# Fitting a minibinder to a Leuconostoc nuclease

The site on this putative HNHc nuclease from Leuconostoc posed a problem of mixed chemistry. Its helices and loops presented aromatic rings and methionines alongside acidic side chains and polar backbone. A binder had to cover the oily groups without depriving the polar ones of hydrogen-bond partners.

The target sequence: KQRRFAFALLNDIWLSQVGGAWLETVESTRRNFYGMYEYYHGLDFGEFSLSAVKGNKSDTNEFINMLLDYAALHDIALSVKPLNELEPQEIAHWEYRCLMEKMCVVCGKKPSDLHHLDTIGSGRNRQHTNHLGHRAVQLCREHHNLAHSLGIETFMQRFKINGIKIDEKIALVHGLNIK

The starting design, a helical minibinder of 65 residues: MKEKMKAVWELLKIFAAKESFTKEEFFEEMKKRFPFLNEKQIEQYYFLAETKNKNPPLREFFLRR

The predicted pose of the binder on its target:
Amino acid sequence: KQRRFAFALLNDIWLSQVGGAWLETVESTRRNFYGMYEYYHGLDFGEFSLSAVKGNKSDTNEFINMLLDYAALHDIALSVKPLNELEPQEIAHWEYRCLMEKMCVVCGKKPSDLHHLDTIGSGRNRQHTNHLGHRAVQLCREHHNLAHSLGIETFMQRFKINGIKIDEKIALVHGLNIK
Amino acid sequence: MKEKMKAVWELLKIFAAKESFTKEEFFEEMKKRFPFLNEKQIEQYYFLAETKNKNPPLREFFLRR
């Protein structure tokens, strides 16, 4: 299951042609991203693979998160929705990435906006209120409207999201006050 | 092993960040610093460094991390 998701992401990256035609084949694309994983873990060439013989679940989840980070960085359209494929413990990474890259957590689309899940103050004082530690979610207009229609709690349950506590990096990306 | 391979990967990062480099430059440096690698292994690493050097989205992602 996780291996199928990883291969789908690799195929999406390959088909996107981000960087032109220099990812010549799906195999060369796989080799490059396997090499990045091997770099982060100090492994020899070829030590990582998605095959059952060489991979494990934790390593595969980390590899998937790396592919999602790449796709988000370069606005690569995904053939599957990460919320449908990610294991529950990995959903927070995707939520964080969406806030950092300003992608809708549900569909991955832009434009999108940060939406607060916790009350941080009344309207005109929001600019002066410290946003740090308050939960947020990144949503496009369509999914924001859906959240209002269903109610935010029902929406979050349906999509299995919990929101992310705003940290300094998120605040910087969105221009939020953290004083 | 991980410590030794980290040094290999850091050199690849240096080459990926260069404006350009030749296969001969890469092989010369790899053989000098890592005599335990054979030519086939060095060629495999050359492929990874070259593709990242020549492919801005991969280069940016690789160097960023």

All structures and binding effects described here were computed, and none is an experimental finding. Each round made two edits to the working design, the best binder so far, and was judged against it.

## Round 1

Under glutamate in place of Lys52 and histidine in place of Asn55, predicted affinity moved downward. Lys52, on binder helix 3, had hydrogen-bonded to target Asn32 and touched target Met36, while the binder's loop residue Asn55 had rested on target Trp22. The variant could not be placed reliably, so the cause remained unclear. Neither edit was kept.

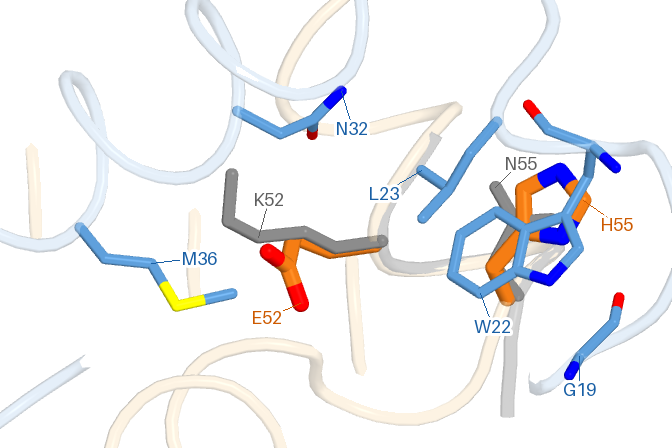
His55 and Glu52 overlaid on the earlier pose near target Trp22, Asn32 and Met36, with old side chains gray, new ones orange and target residues blue. These views use one predicted model apiece and draw its polar contacts as dashes; the text counts only contacts that most of the models share.

## Round 2

Relative to the working design, phenylalanine in place of Tyr45 and glutamine in place of Arg65 seemed to disfavor complex formation in the model. Binder Tyr45 had hydrogen-bonded to target Asp44 and the backbone of target Phe45, and the terminal Arg65 had touched target Tyr40. Phenylalanine lacks tyrosine's hydroxyl, a plausible cost, but no dependable pose emerged to support this. Both edits were dropped.

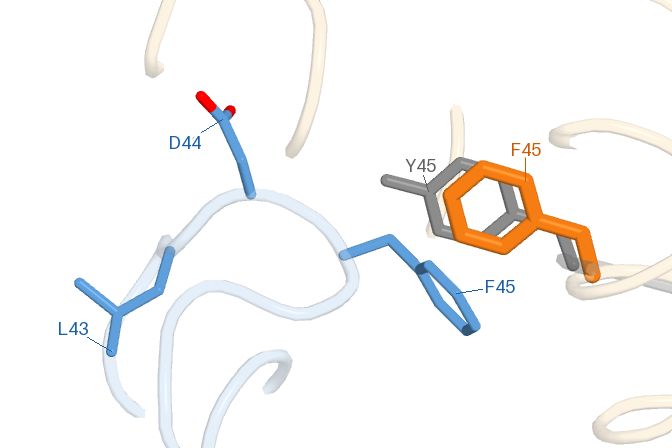
Phenylalanine in place of binder Tyr45, near target Leu43, Asp44 and Phe45.

## Round 3

The edits were tyrosine in place of Lys52 and leucine in place of Arg65: predicted binding improved greatly. Where lysine had hydrogen-bonded to target Asn32, Tyr52 bonded to the backbone of both target Asn32 and Met36 and packed against them. At the binder's end, Leu65 exchanged arginine's contact with target Tyr40 for target Met36 and Tyr39.

Both edits probably helped enclose the oily methionine, with tyrosine also satisfying polar backbone, though their shares could not be separated. The pair entered the working design.

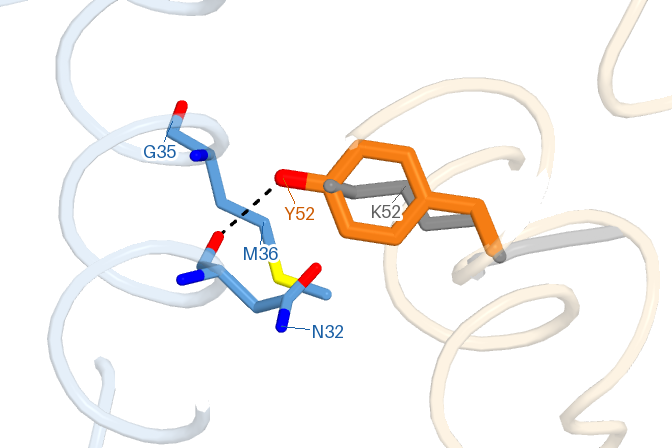
Tyrosine in place of Lys52, near target Asn32, Gly35 and Met36.

## Round 4

If arginine was introduced in place of both Lys6 and Gln41, binding was expected to improve. On binder helix 1, Lys6 had lacked a steady partner, whereas Arg6 reached target Gly42. On helix 3, Gln41 had only grazed target Asp44, whereas Arg41 formed a salt bridge with it and lay against target Phe45. A long, positive side chain plausibly suited an acid beside a ring, although neither edit was tested alone. Both were carried forward.

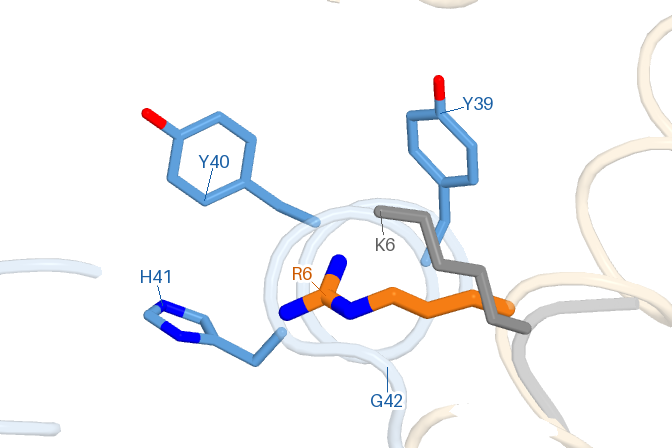
Arginine in place of Lys6, near target Tyr39 through Gly42.

## Round 5

The substitutions of isoleucine in place of Met5 and serine in place of Arg64 were roughly neutral for predicted affinity. Ile5 covered target Leu43 and Asp44 as methionine had, while the short Ser64 gave up contact with target Leu73. That contact appeared dispensable, but the working design stayed unchanged.

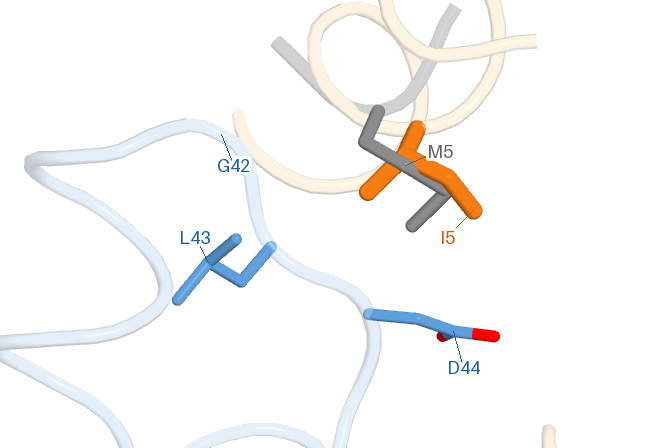
Isoleucine in place of Met5, near target Gly42, Leu43 and Asp44.

## Round 6

Under valine in place of Trp9 and leucine in place of Phe62, computed affinity fell steeply. Trp9, on binder helix 1, had spanned target Gly35, Glu38 and Tyr39 and hydrogen-bonded to the backbone of target Leu43. Phe62, on helix 4, had covered target Met36 and Tyr39. Smaller side chains presumably left this surface underfilled, although the variant's placement was uncertain. Both edits were discarded.

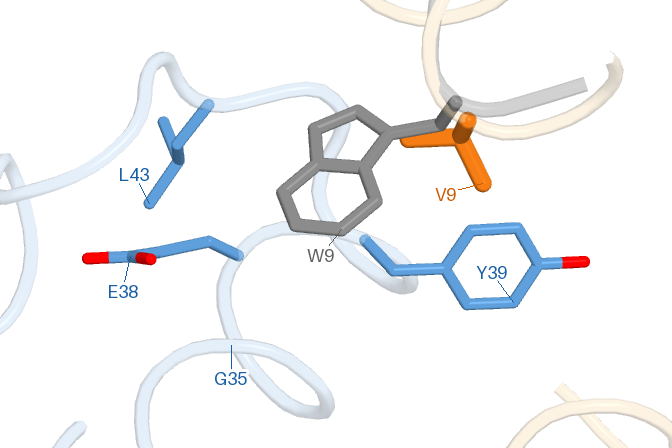
Valine in place of Trp9, overlaid on the earlier pose near target Gly35, Glu38, Tyr39 and Leu43.

## Round 7

Relative to the working design, leucine in place of Trp9 and methionine in place of Phe62 seemed to disfavor the modelled complex strongly. Leu9 touched target Tyr39 and Gly42 but could not supply tryptophan's hydrogen bond. Met62 retained target Tyr39 and lost target Met36. Hydrophobic character alone was apparently insufficient at one or both positions, and neither edit survived.

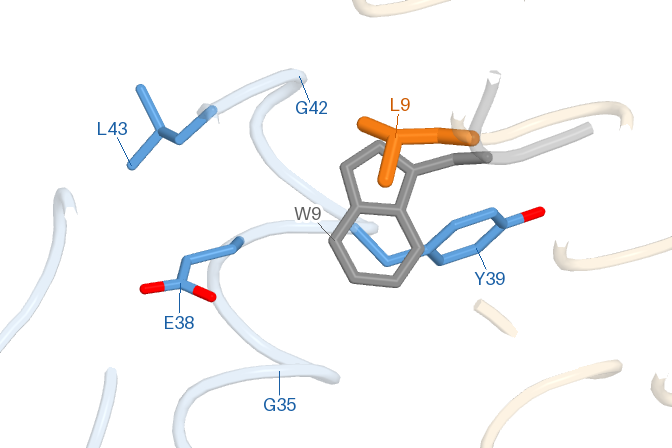
Leucine in place of Trp9, near target Tyr39, Gly42 and Leu43.

## Round 8

Here the edits were isoleucine in place of Leu48 and leucine in place of Pro57: predicted binding held about level. Ile48 met target Asn32 and Phe45 just as its isomer had. Leu57, on binder helix 4, preserved the packing and backbone hydrogen bond with target His74 and also reached target Gln17, without evident benefit. Neither was adopted.

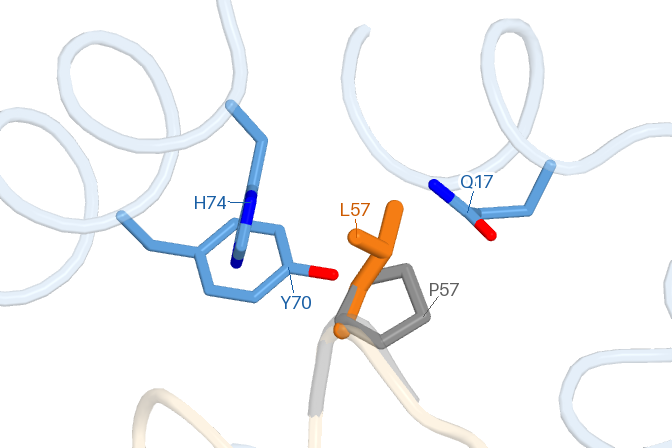
Leucine in place of Pro57, near target Gln17, Tyr70 and His74.

## Round 9

If phenylalanine was put in place of Leu48 and tyrosine in place of Leu65, binding was predicted to weaken sharply. Phe48 left target Asn32 and Phe45 for target Met36 and Tyr39. Tyr65 kept target Met36 but traded target Tyr39 for Tyr40 and Met66. Binder Arg6, Lys13 and Thr51 also lost contacts, suggesting that the added bulk disturbed the wider fit. Both leucines stayed.

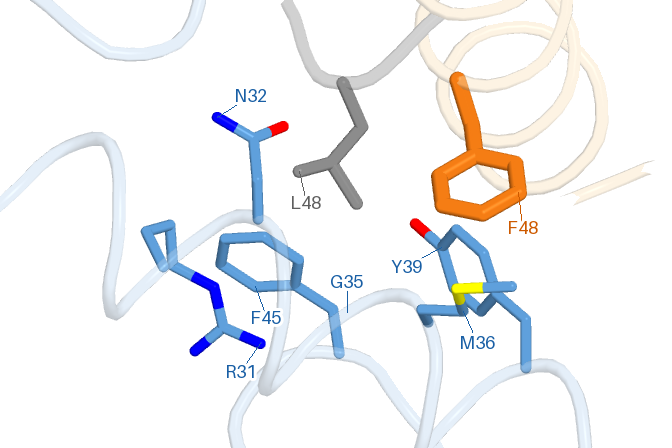
Phenylalanine in place of Leu48, near target Asn32, Met36, Tyr39 and Phe45.

## Round 10

Substituting phenylalanine in place of Leu58 and histidine in place of Phe61 reduced predicted affinity. On binder helix 4, Phe58 kept target Phe33 and Tyr70 but exchanged target Met36 for Asn32. His61 held target Met36 and Tyr70 while losing Met66, Asp69 and Leu73. Its smaller, more polar ring probably suited this largely oily patch less well, though either edit could have been responsible. Both were rejected.

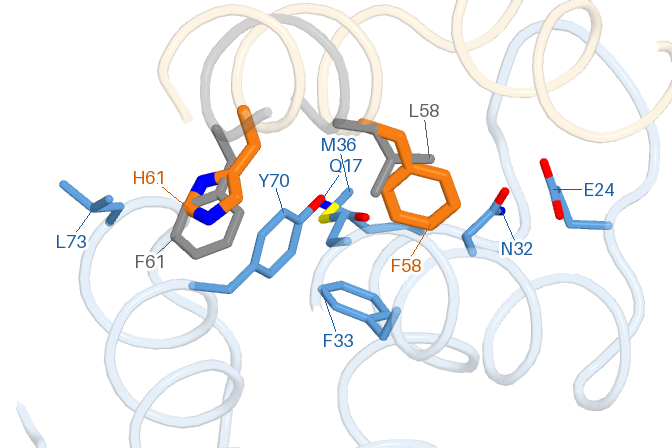
Binder Phe58 and His61, near target Phe33, Met36, Tyr70 and Leu73.

## Round 11

Under asparagine in place of Thr51 and serine in place of Arg64, modelled affinity hardly moved. Asn51, on binder helix 3, retained target Asn32 but lost target Trp22, and Ser64 again released target Leu73. These contacts may have been minor, or offset by new ones such as binder Phe47 against target Arg31. The working design stood.

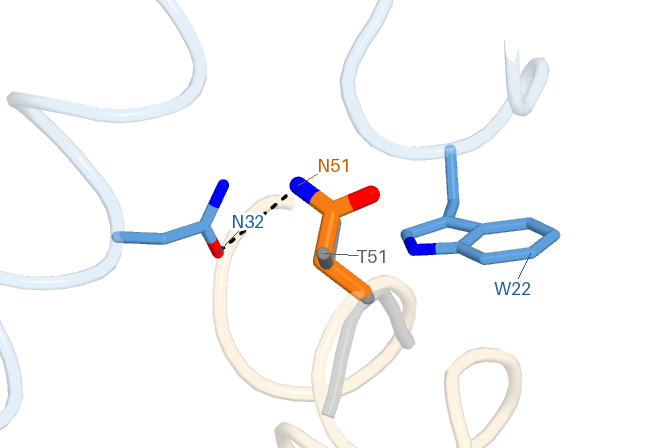
Asparagine in place of Thr51, near target Trp22 and Asn32.

## Round 12

Relative to the working design, isoleucine in place of Arg41 and tryptophan in place of Phe61 were predicted to disfavor complex formation strongly. Isoleucine could not reproduce the salt bridge to target Asp44, and tryptophan may have crowded the patch around target Met66 and Tyr70. Without a trustworthy pose, both explanations remained conjecture. The pair was set aside.

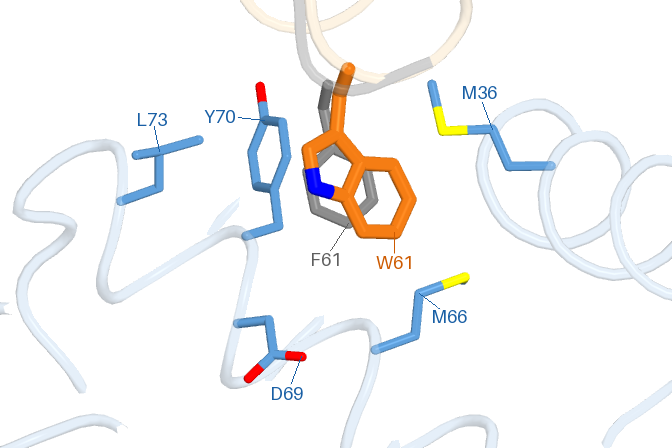
Tryptophan in place of Phe61, near target Met36, Met66 and Tyr70.

## Round 13

The edits considered were histidine in place of Lys2 and asparagine in place of Glu60: computed binding held roughly steady. Lys2 had rested on target Gly42, which His2 merely brushed. Glu60 had skimmed target Leu73 and His74, and Asn60 found no lasting partner. Both positions looked peripheral, and neither edit was retained.

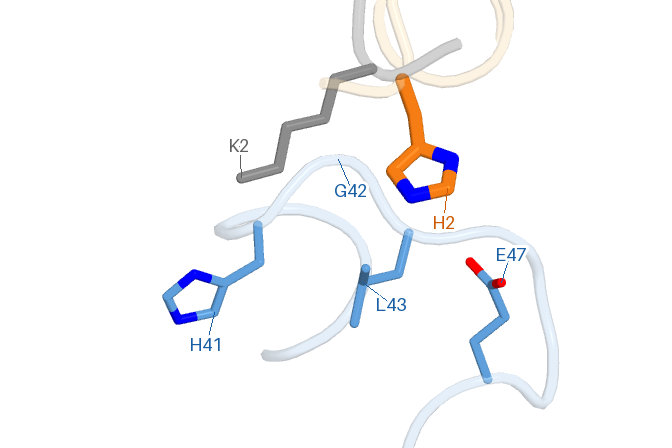
Histidine in place of Lys2, near target Gly42 and Glu47.

## Round 14

If phenylalanine was introduced in place of Trp9 and glutamine in place of Glu60, binding was expected to weaken greatly. Phe9 kept target Glu38 and Tyr39 but lost target Gly35 and the hydrogen bond to target Leu43. Gln60 remained as marginal as glutamate, so the likelier cause was losing tryptophan's larger ring and its NH donor. Both edits were dropped.

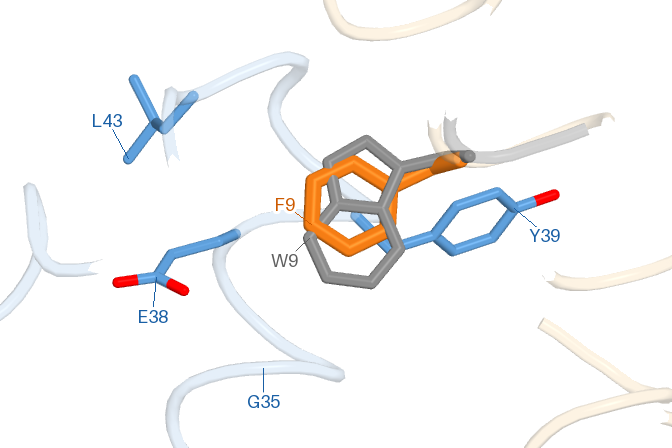
Phenylalanine in place of Trp9, near target Gly35, Glu38, Tyr39 and Leu43.

## Round 15

Substituting aspartate in place of Trp9 and histidine in place of Tyr45 greatly reduced predicted affinity. No reliable arrangement was found. In the old pose, aspartate would have brought negative charge near target Glu38, and the shorter histidine might have missed tyrosine's hydrogen bonds to target Asp44 and Phe45. Neither was kept.

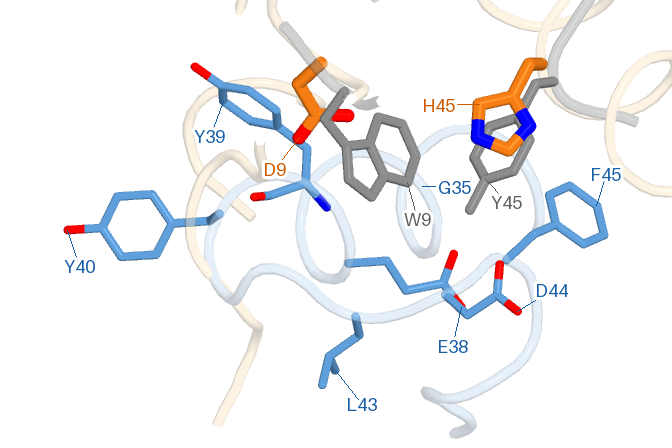
Binder Asp9 and His45 overlaid on the earlier pose, near target Glu38, Tyr39, Asp44 and Phe45.

## Round 16

Under phenylalanine in place of Trp9 and tyrosine in place of Leu48, predicted affinity moved far downward. Phe9 lay against target Tyr39 and Tyr40, again without the bond to target Leu43. Tyr48 abandoned target Asn32 and Phe45 for target Tyr39, much as phenylalanine had in round 9, suggesting that rings fitted this position poorly. Both edits were discarded.

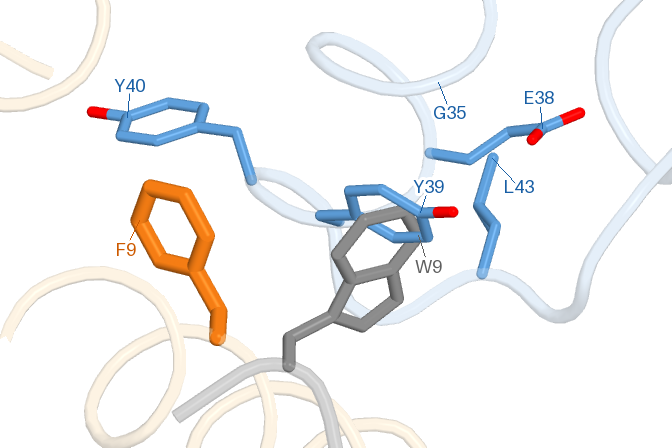
Phenylalanine in place of Trp9, near target Tyr39, Tyr40 and Leu43.

## What this target wanted

The best design was that of round 4, carrying Arg6, Arg41, Tyr52 and Leu65, and it was predicted to bind far better than the start.

Its sequence: MKEKMRAVWELLKIFAAKESFTKEEFFEEMKKRFPFLNEKRIEQYYFLAETYNKNPPLREFFLRL

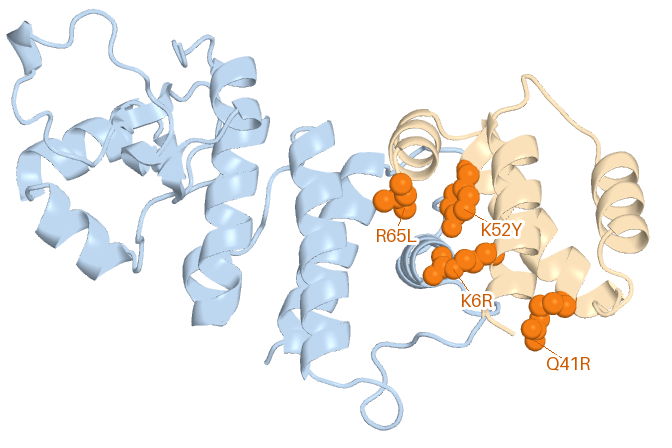
The final complex, with the target pale blue, the binder pale orange and side chains that differ from the start as orange spheres.

The predictions favored hydrophobic cover over target Met36, Tyr39 and Tyr70, supplied by binder Leu58, Phe61, Phe62 and Leu65. They also favored rings that could both pack and hydrogen-bond to target backbone: binder Trp9, Tyr45 and Tyr52. Along the target loop from Gly42 to Phe45, they preferred arginines at binder positions 6 and 41 and a branched aliphatic side chain at 48.

Binder positions 2, 5, 51, 57, 60 and 64 tolerated the edits tried. The predictions argued against replacing Trp9, putting a ring at 48, removing the ring at 62, or exchanging Phe61 for histidine or tryptophan. Because edits always came in pairs, each of these preferences remained an inference, best supported for Trp9.